User: The target is a ParB/RepB/Spo0J family plasmid partition protein: MTNKCSGSLKSATIIDQQAHMSGEKYQRRLKDFDGSVKALAEAEGVDRNIITRCINTAGLPKDIIAIFQHPGELSARAGHDLFKIYQGNEKAMLDAAQQLLRMKKQGEKFEPMRIIQALQDFIKTNAKDTQKTEKAYGEGVVAKYNGNYVTLKFDNRKIPSSLMKKLRRCLSQS

The starting design is a 63-residue minibinder: SPYPRIISITFSKDDDDSLKAALKKLGELILKPVKDVYRDGDWLVFEFENGDIVKLKILVPEN

Where does it sit?

Reply: Its first strand pairs with the target strand around V150 to F154, while its helix and other strands cover a hydrophobic patch including target L163 and L167. All structures and binding outcomes here are computed predictions, not measurements. Each round edits the incumbent, the best binder so far.

User: Tell me whether R5F, L23A, L31A and L44F leave binding better or worse.

Reply: Far worse, by prediction. Binder R5, L23, L31 and L44 originally touch target N156, L152, P160 and L167, respectively. The variant has no reliable placement, so its contacts cannot explain the loss.

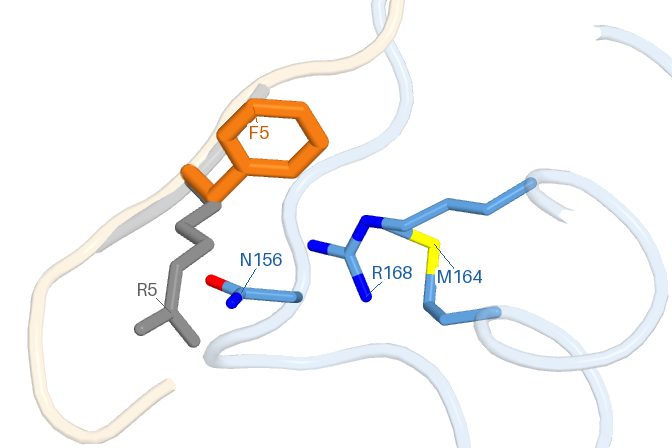
R5F is overlaid on the earlier pose near target N156, M164 and R168, with the old side chain gray, the new orange and the target blue. Each close-up shows one of several predicted models, with close polar atoms joined by dashes; the text goes by what most predictions agree on, which may be fewer bonds.

User: Do S8P and F46Y cost us any binding?

Reply: Yes, predicted binding drops. Binder Y46 still meets target L167 but trades F154 for L163, and backbone hydrogen bonds to target F154 and N156 disappear. Proline plausibly distorts the pairing strand.

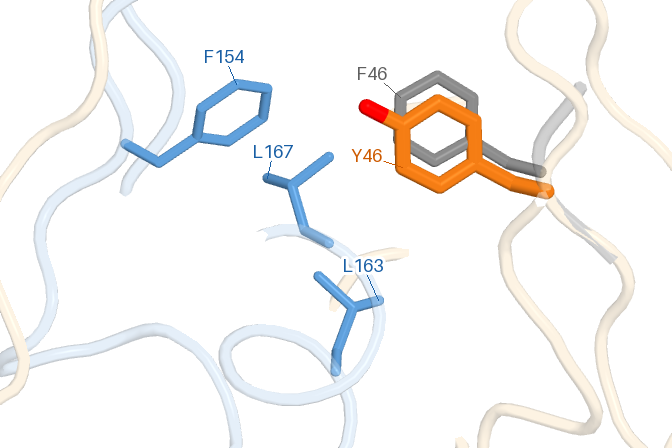
F46Y appears with target F154, L163 and L167.

User: Should I expect S12L, R39P and F46L to change binding?

Reply: Expect a change for the worse. Binder L12 rests against target N148 and Y149, and binder P39 retains target C170. However, the smaller side chain at 46 loses its packing against target F154 and L167, and the binder shifts.

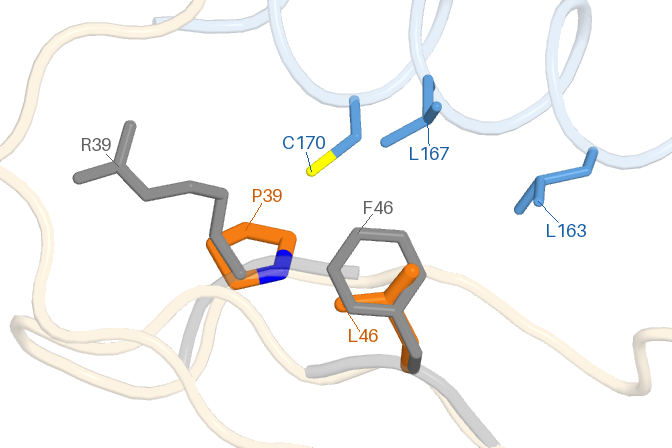
F46L and R39P appear with target L163, L167 and C170.

User: Would ordering S12I with P61H give me a better binder?

Reply: Yes, a better predicted binder, which becomes the incumbent. Isoleucine lies against target Y149, which serine only grazes, and binder T10 gains a hydrogen bond to target T151. Position 61 makes no lasting contact either way, so the strand may matter more.

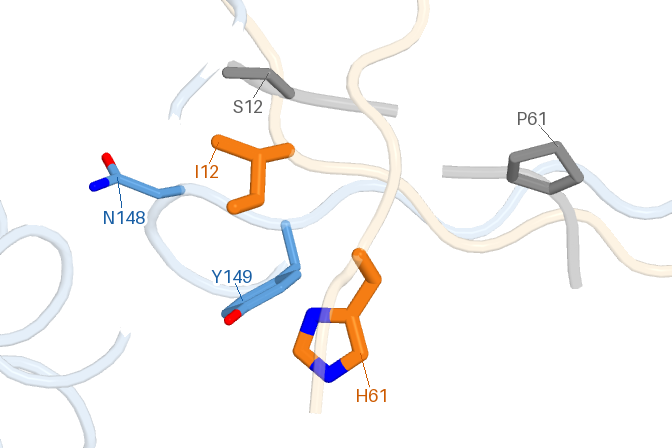
S12I and P61H appear with target N148 and Y149.

User: Good or bad for binding: K13R, L23F, L31I and F46V?

Reply: Bad, the predictions say. Binder R13 and F23 reach more of the target, but position 31 loosens from target E139 and P160, and position 46 leaves target F154 and L167. Those losses apparently outweigh the additions.

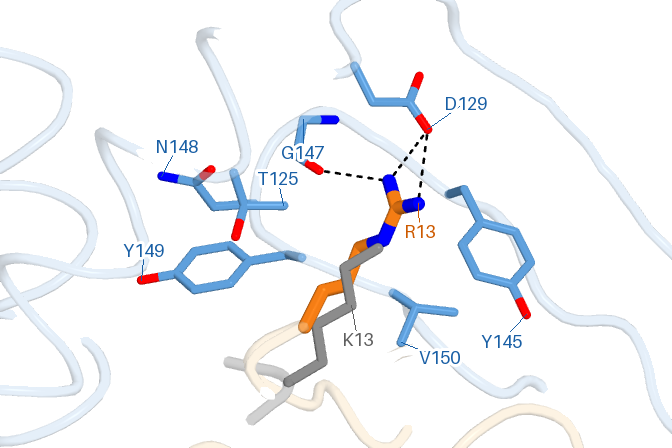
K13R appears with target Y145, G147, N148, Y149 and V150.

User: Do I7R, L19I, K20R and L59Q undermine the incumbent?

Reply: Yes, modelled binding falls sharply. Position 7 keeps its backbone bond but stops packing against target M164, L167 and R168, and position 19 loosens from target V150. The other edits alter little. Arginine probably suits poorly a hydrophobic patch bordered by positive charge.

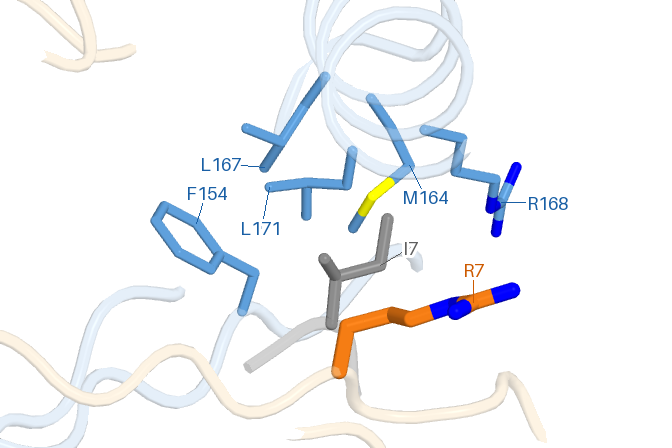
I7R appears with target F154, M164, L167 and R168.

User: Is binding better or worse with I7V and I9L?

Reply: Worse, as modelled. Both keep their backbone bonds, and valine retains isoleucine's partners, but position 9 loses target F154. Side-chain shape may matter here beyond hydrophobicity.

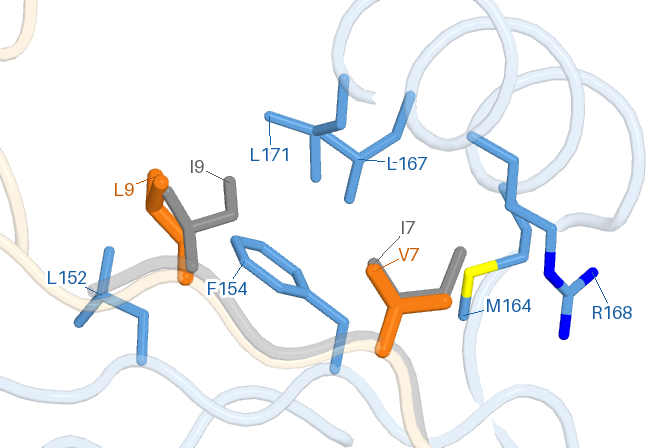
I7V and I9L appear with target L152, F154, L167 and L171.

User: Is there a binding cost to F11I, I30A and R39Y?

Reply: Yes, a predicted loss. Position 11 gives up target L152, and alanine merely brushes target V141, I159 and L163, where isoleucine packs. Tyrosine adds target S174, seemingly too little compensation.

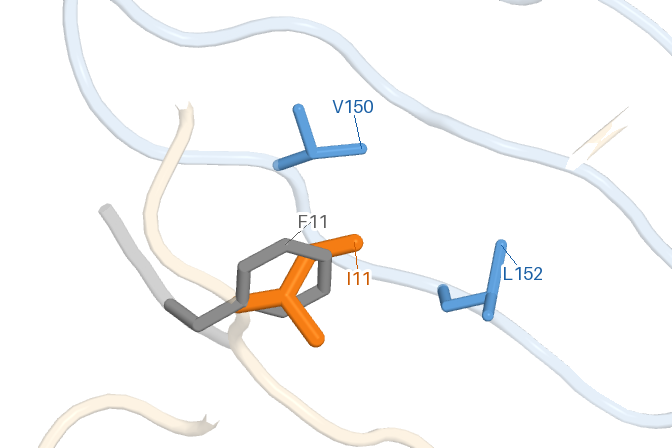
F11I appears with target V150 and L152.

User: Should V34Y and L44Q leave binding intact?

Reply: No, expect it to worsen greatly. Binder V34 and L44 lie against the target helix bearing L163 and L167. Added bulk and polarity could disrupt that fit, but no dependable pose emerges to show how.

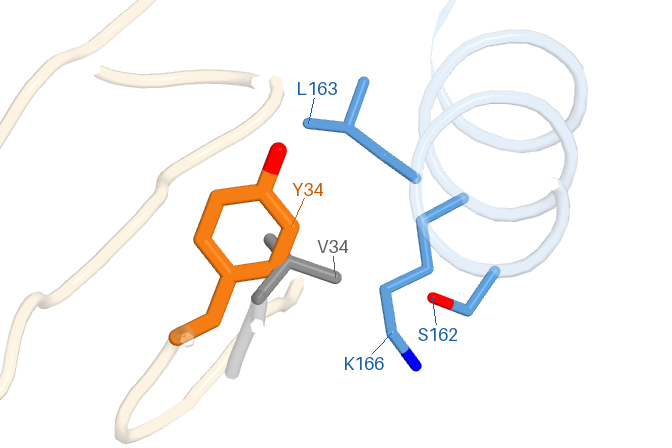
V34Y is overlaid on the earlier pose near target S162, L163 and K166.

User: Would I get a better binder with I6Y, S8D, L59F and H61P?

Reply: Yes, by prediction, and all four carry forward. Aspartate turns a glancing contact into packing on target T151 and a salt bridge with target K153. Binder Y6 retains target K153 and D155, and binder R5 now bridges to that aspartate. Positions 59 and 61 have no steady partners, so charge pairing is a plausible contributor.

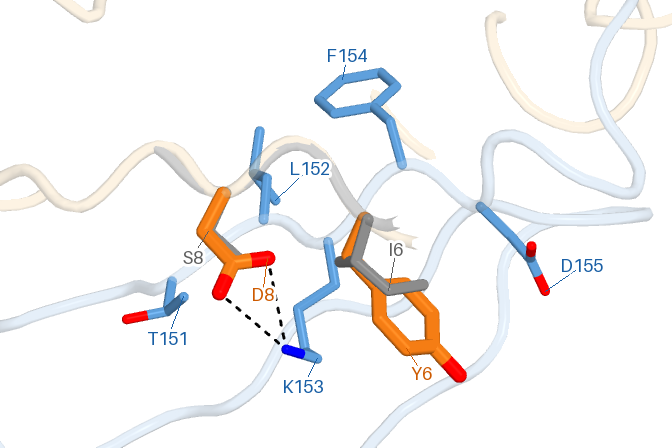
I6Y and S8D appear with target T151, K153 and D155.

User: Are T10I, I12S and L31M good or bad for binding?

Reply: Good, as computed, making this the incumbent. Position 10 exchanges its hydrogen bond to target T151 for packing against target D95, A96, Q99, F122 and Y149, suggesting that a nonpolar side chain helps engage the neighboring helices. Methionine adds target P160, while position 12 loosens from target Y149.

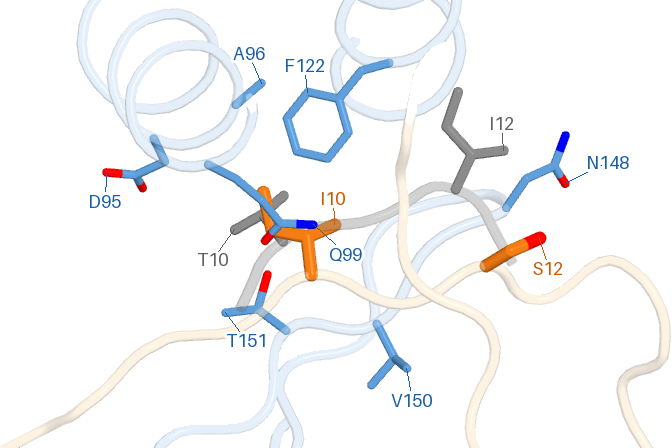
T10I and I12S appear with target D95, A96, Q99, F122 and N148.

User: Do K13T and Y38R undermine what the incumbent does well?

Reply: No, predicted binding keeps pace, though the incumbent stays. Threonine loses lysine's contacts with target G147 and Y149 but preserves the backbone bond to target N148, which perhaps suffices. Either residue at 38 only skims target C170.

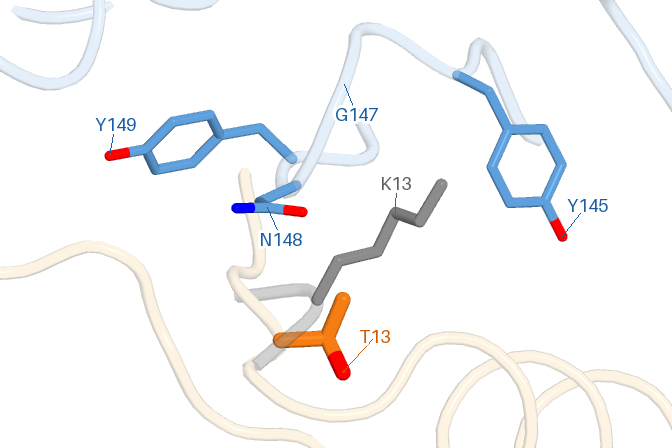
K13T appears with target Y145, G147, N148 and Y149.

User: Tell me whether D8L, I9T, K20R and F46L improve or weaken binding.

Reply: They greatly weaken predicted binding. The salt bridge to target K153 goes, and positions 9 and 46 both lose packing against target F154 and L167, while position 20 stays peripheral. The binder shifts and its strand partly unpairs, possibly for lack of hydrophobic support.

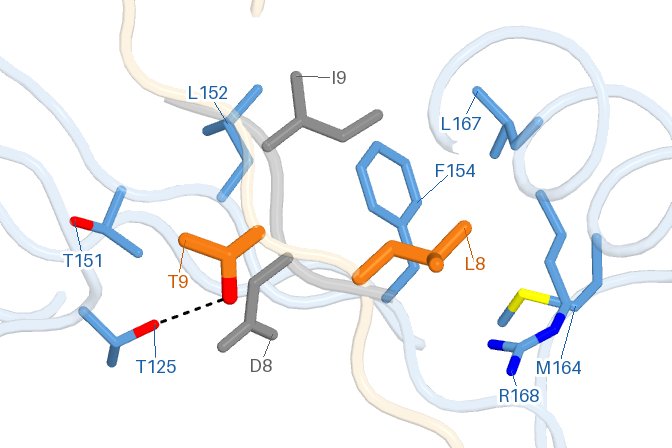
D8L and I9T appear with target T151, L152, F154 and L167.

User: Do Y3H and I30S cost anything?

Reply: No, modelled binding holds, and the incumbent remains. Histidine keeps tyrosine's contact with target R168 and adds a hydrogen bond. Serine sheds most packing against target V141, I159 and L163, so either that packing is dispensable or histidine compensates.

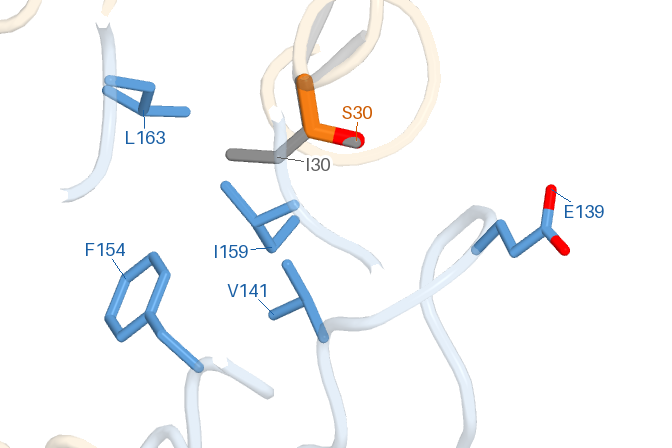
I30S appears with target E139, V141, I159 and L163.

User: Should I expect S12T, R39W, F59N and N63D to leave binding intact?

Reply: No, expect it to worsen. In the incumbent, binder F59 now nestles among target A96, L100, A118, F122 and Y149. Asparagine abandons them, and tryptophan removes binder R39's salt bridge with target E108. Threonine's packing on target Y149 and aspartate's bridge to target R77 apparently cannot compensate.

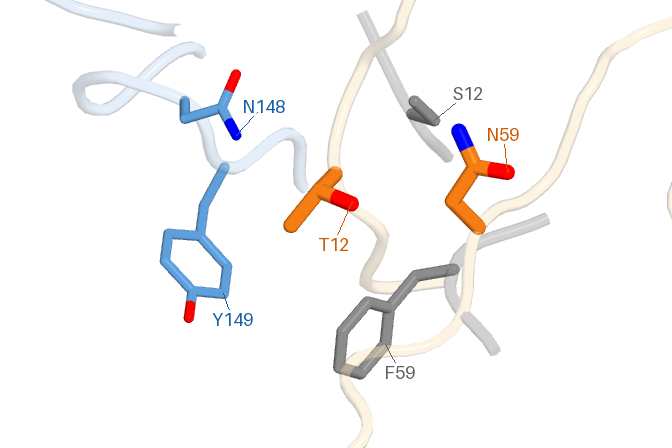
F59N and S12T appear with target N148 and Y149.

User: Would ordering K24N with R39Q improve on what I have?

Reply: No, it is predicted to bind worse. Asparagine sits closer against target Y137, while glutamine keeps target C170 but loses the bridge to target E108. The missing charge is a likely cause, though the edits are not separated.

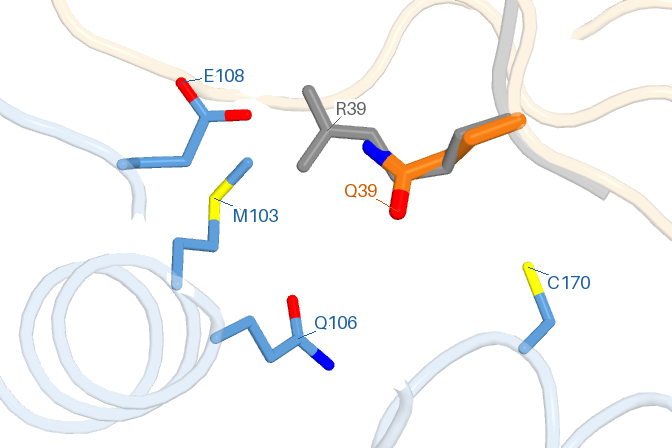
R39Q appears with target M103, Q106, E108 and C170.

User: Good or bad for binding: F11P and I30V?

Reply: Very bad, in the model. Proline lacks an amide hydrogen, and position 11 loses both its backbone bond to target V150 and its packing on target L152. Valine drops target L163, and the binder shifts. Since serine at 30 is tolerated alongside Y3H, proline is the stronger suspect.

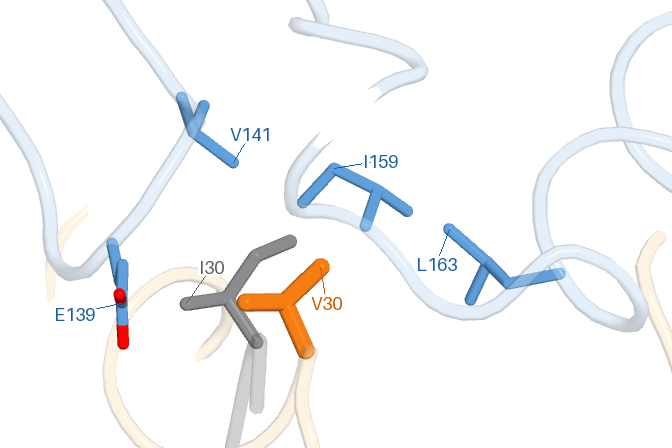
I30V appears with target E139, V141, I159 and L163.

User: Do L23F, I30D and R39K undermine the incumbent?

Reply: Yes, computed binding is far worse. Phenylalanine adds target A143 and V150, and lysine preserves the bridge to target E108, but aspartate loses all of isoleucine's packing. Negative charge may be unwelcome on this hydrophobic patch near target E139, though L23F also occurs in an earlier loss.

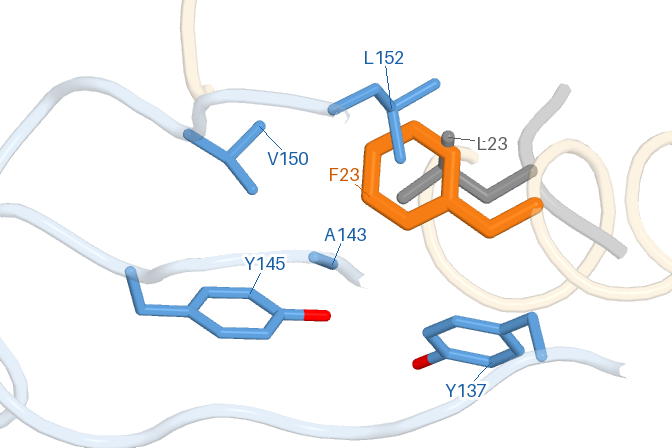
L23F appears with target Y137, A143, V150 and L152.

User: Which design is best overall?

Reply: The incumbent from the T10I, I12S and L31M round, which has a confidently modelled interface and far better predicted binding than the start: SPYPRYIDIIFSKDDDDSLKAALKKLGELIMKPVKDVYRDGDWLVFEFENGDIVKLKIFVPEN

It carries I6Y, S8D, T10I, L31M and L59F, with positions 12 and 61 back to their starting residues.

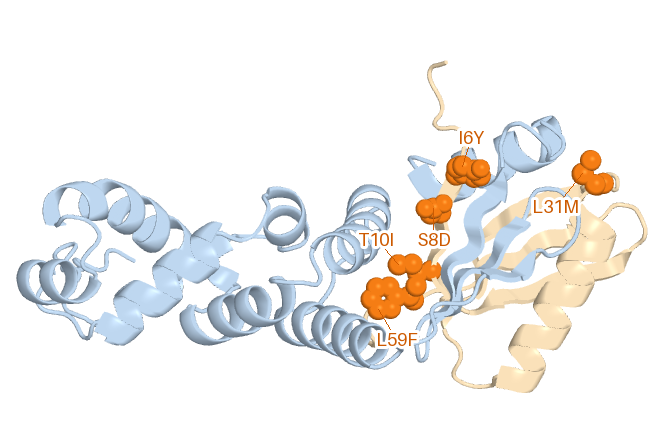
The final complex shows the target pale blue and the binder pale orange, with side chains changed from the start as orange spheres.

User: What does this target want from a binder?

Reply: The predictions favor a binder strand paired with the target through I7, I9 and F11, whose hydrophobic side chains join binder F46 in covering target L152, F154 and L167. They favor nonpolar residues at binder 10 and 59 against target A96 and F122, an acid at 8 facing target K153, and a positive charge at 39 facing target E108.

They disfavor proline in the pairing strand, polar residues at binder 7, 9 or 59, replacing binder F46, and possibly an acid at 30. Because every round combines edits, each of these preferences remains an inference.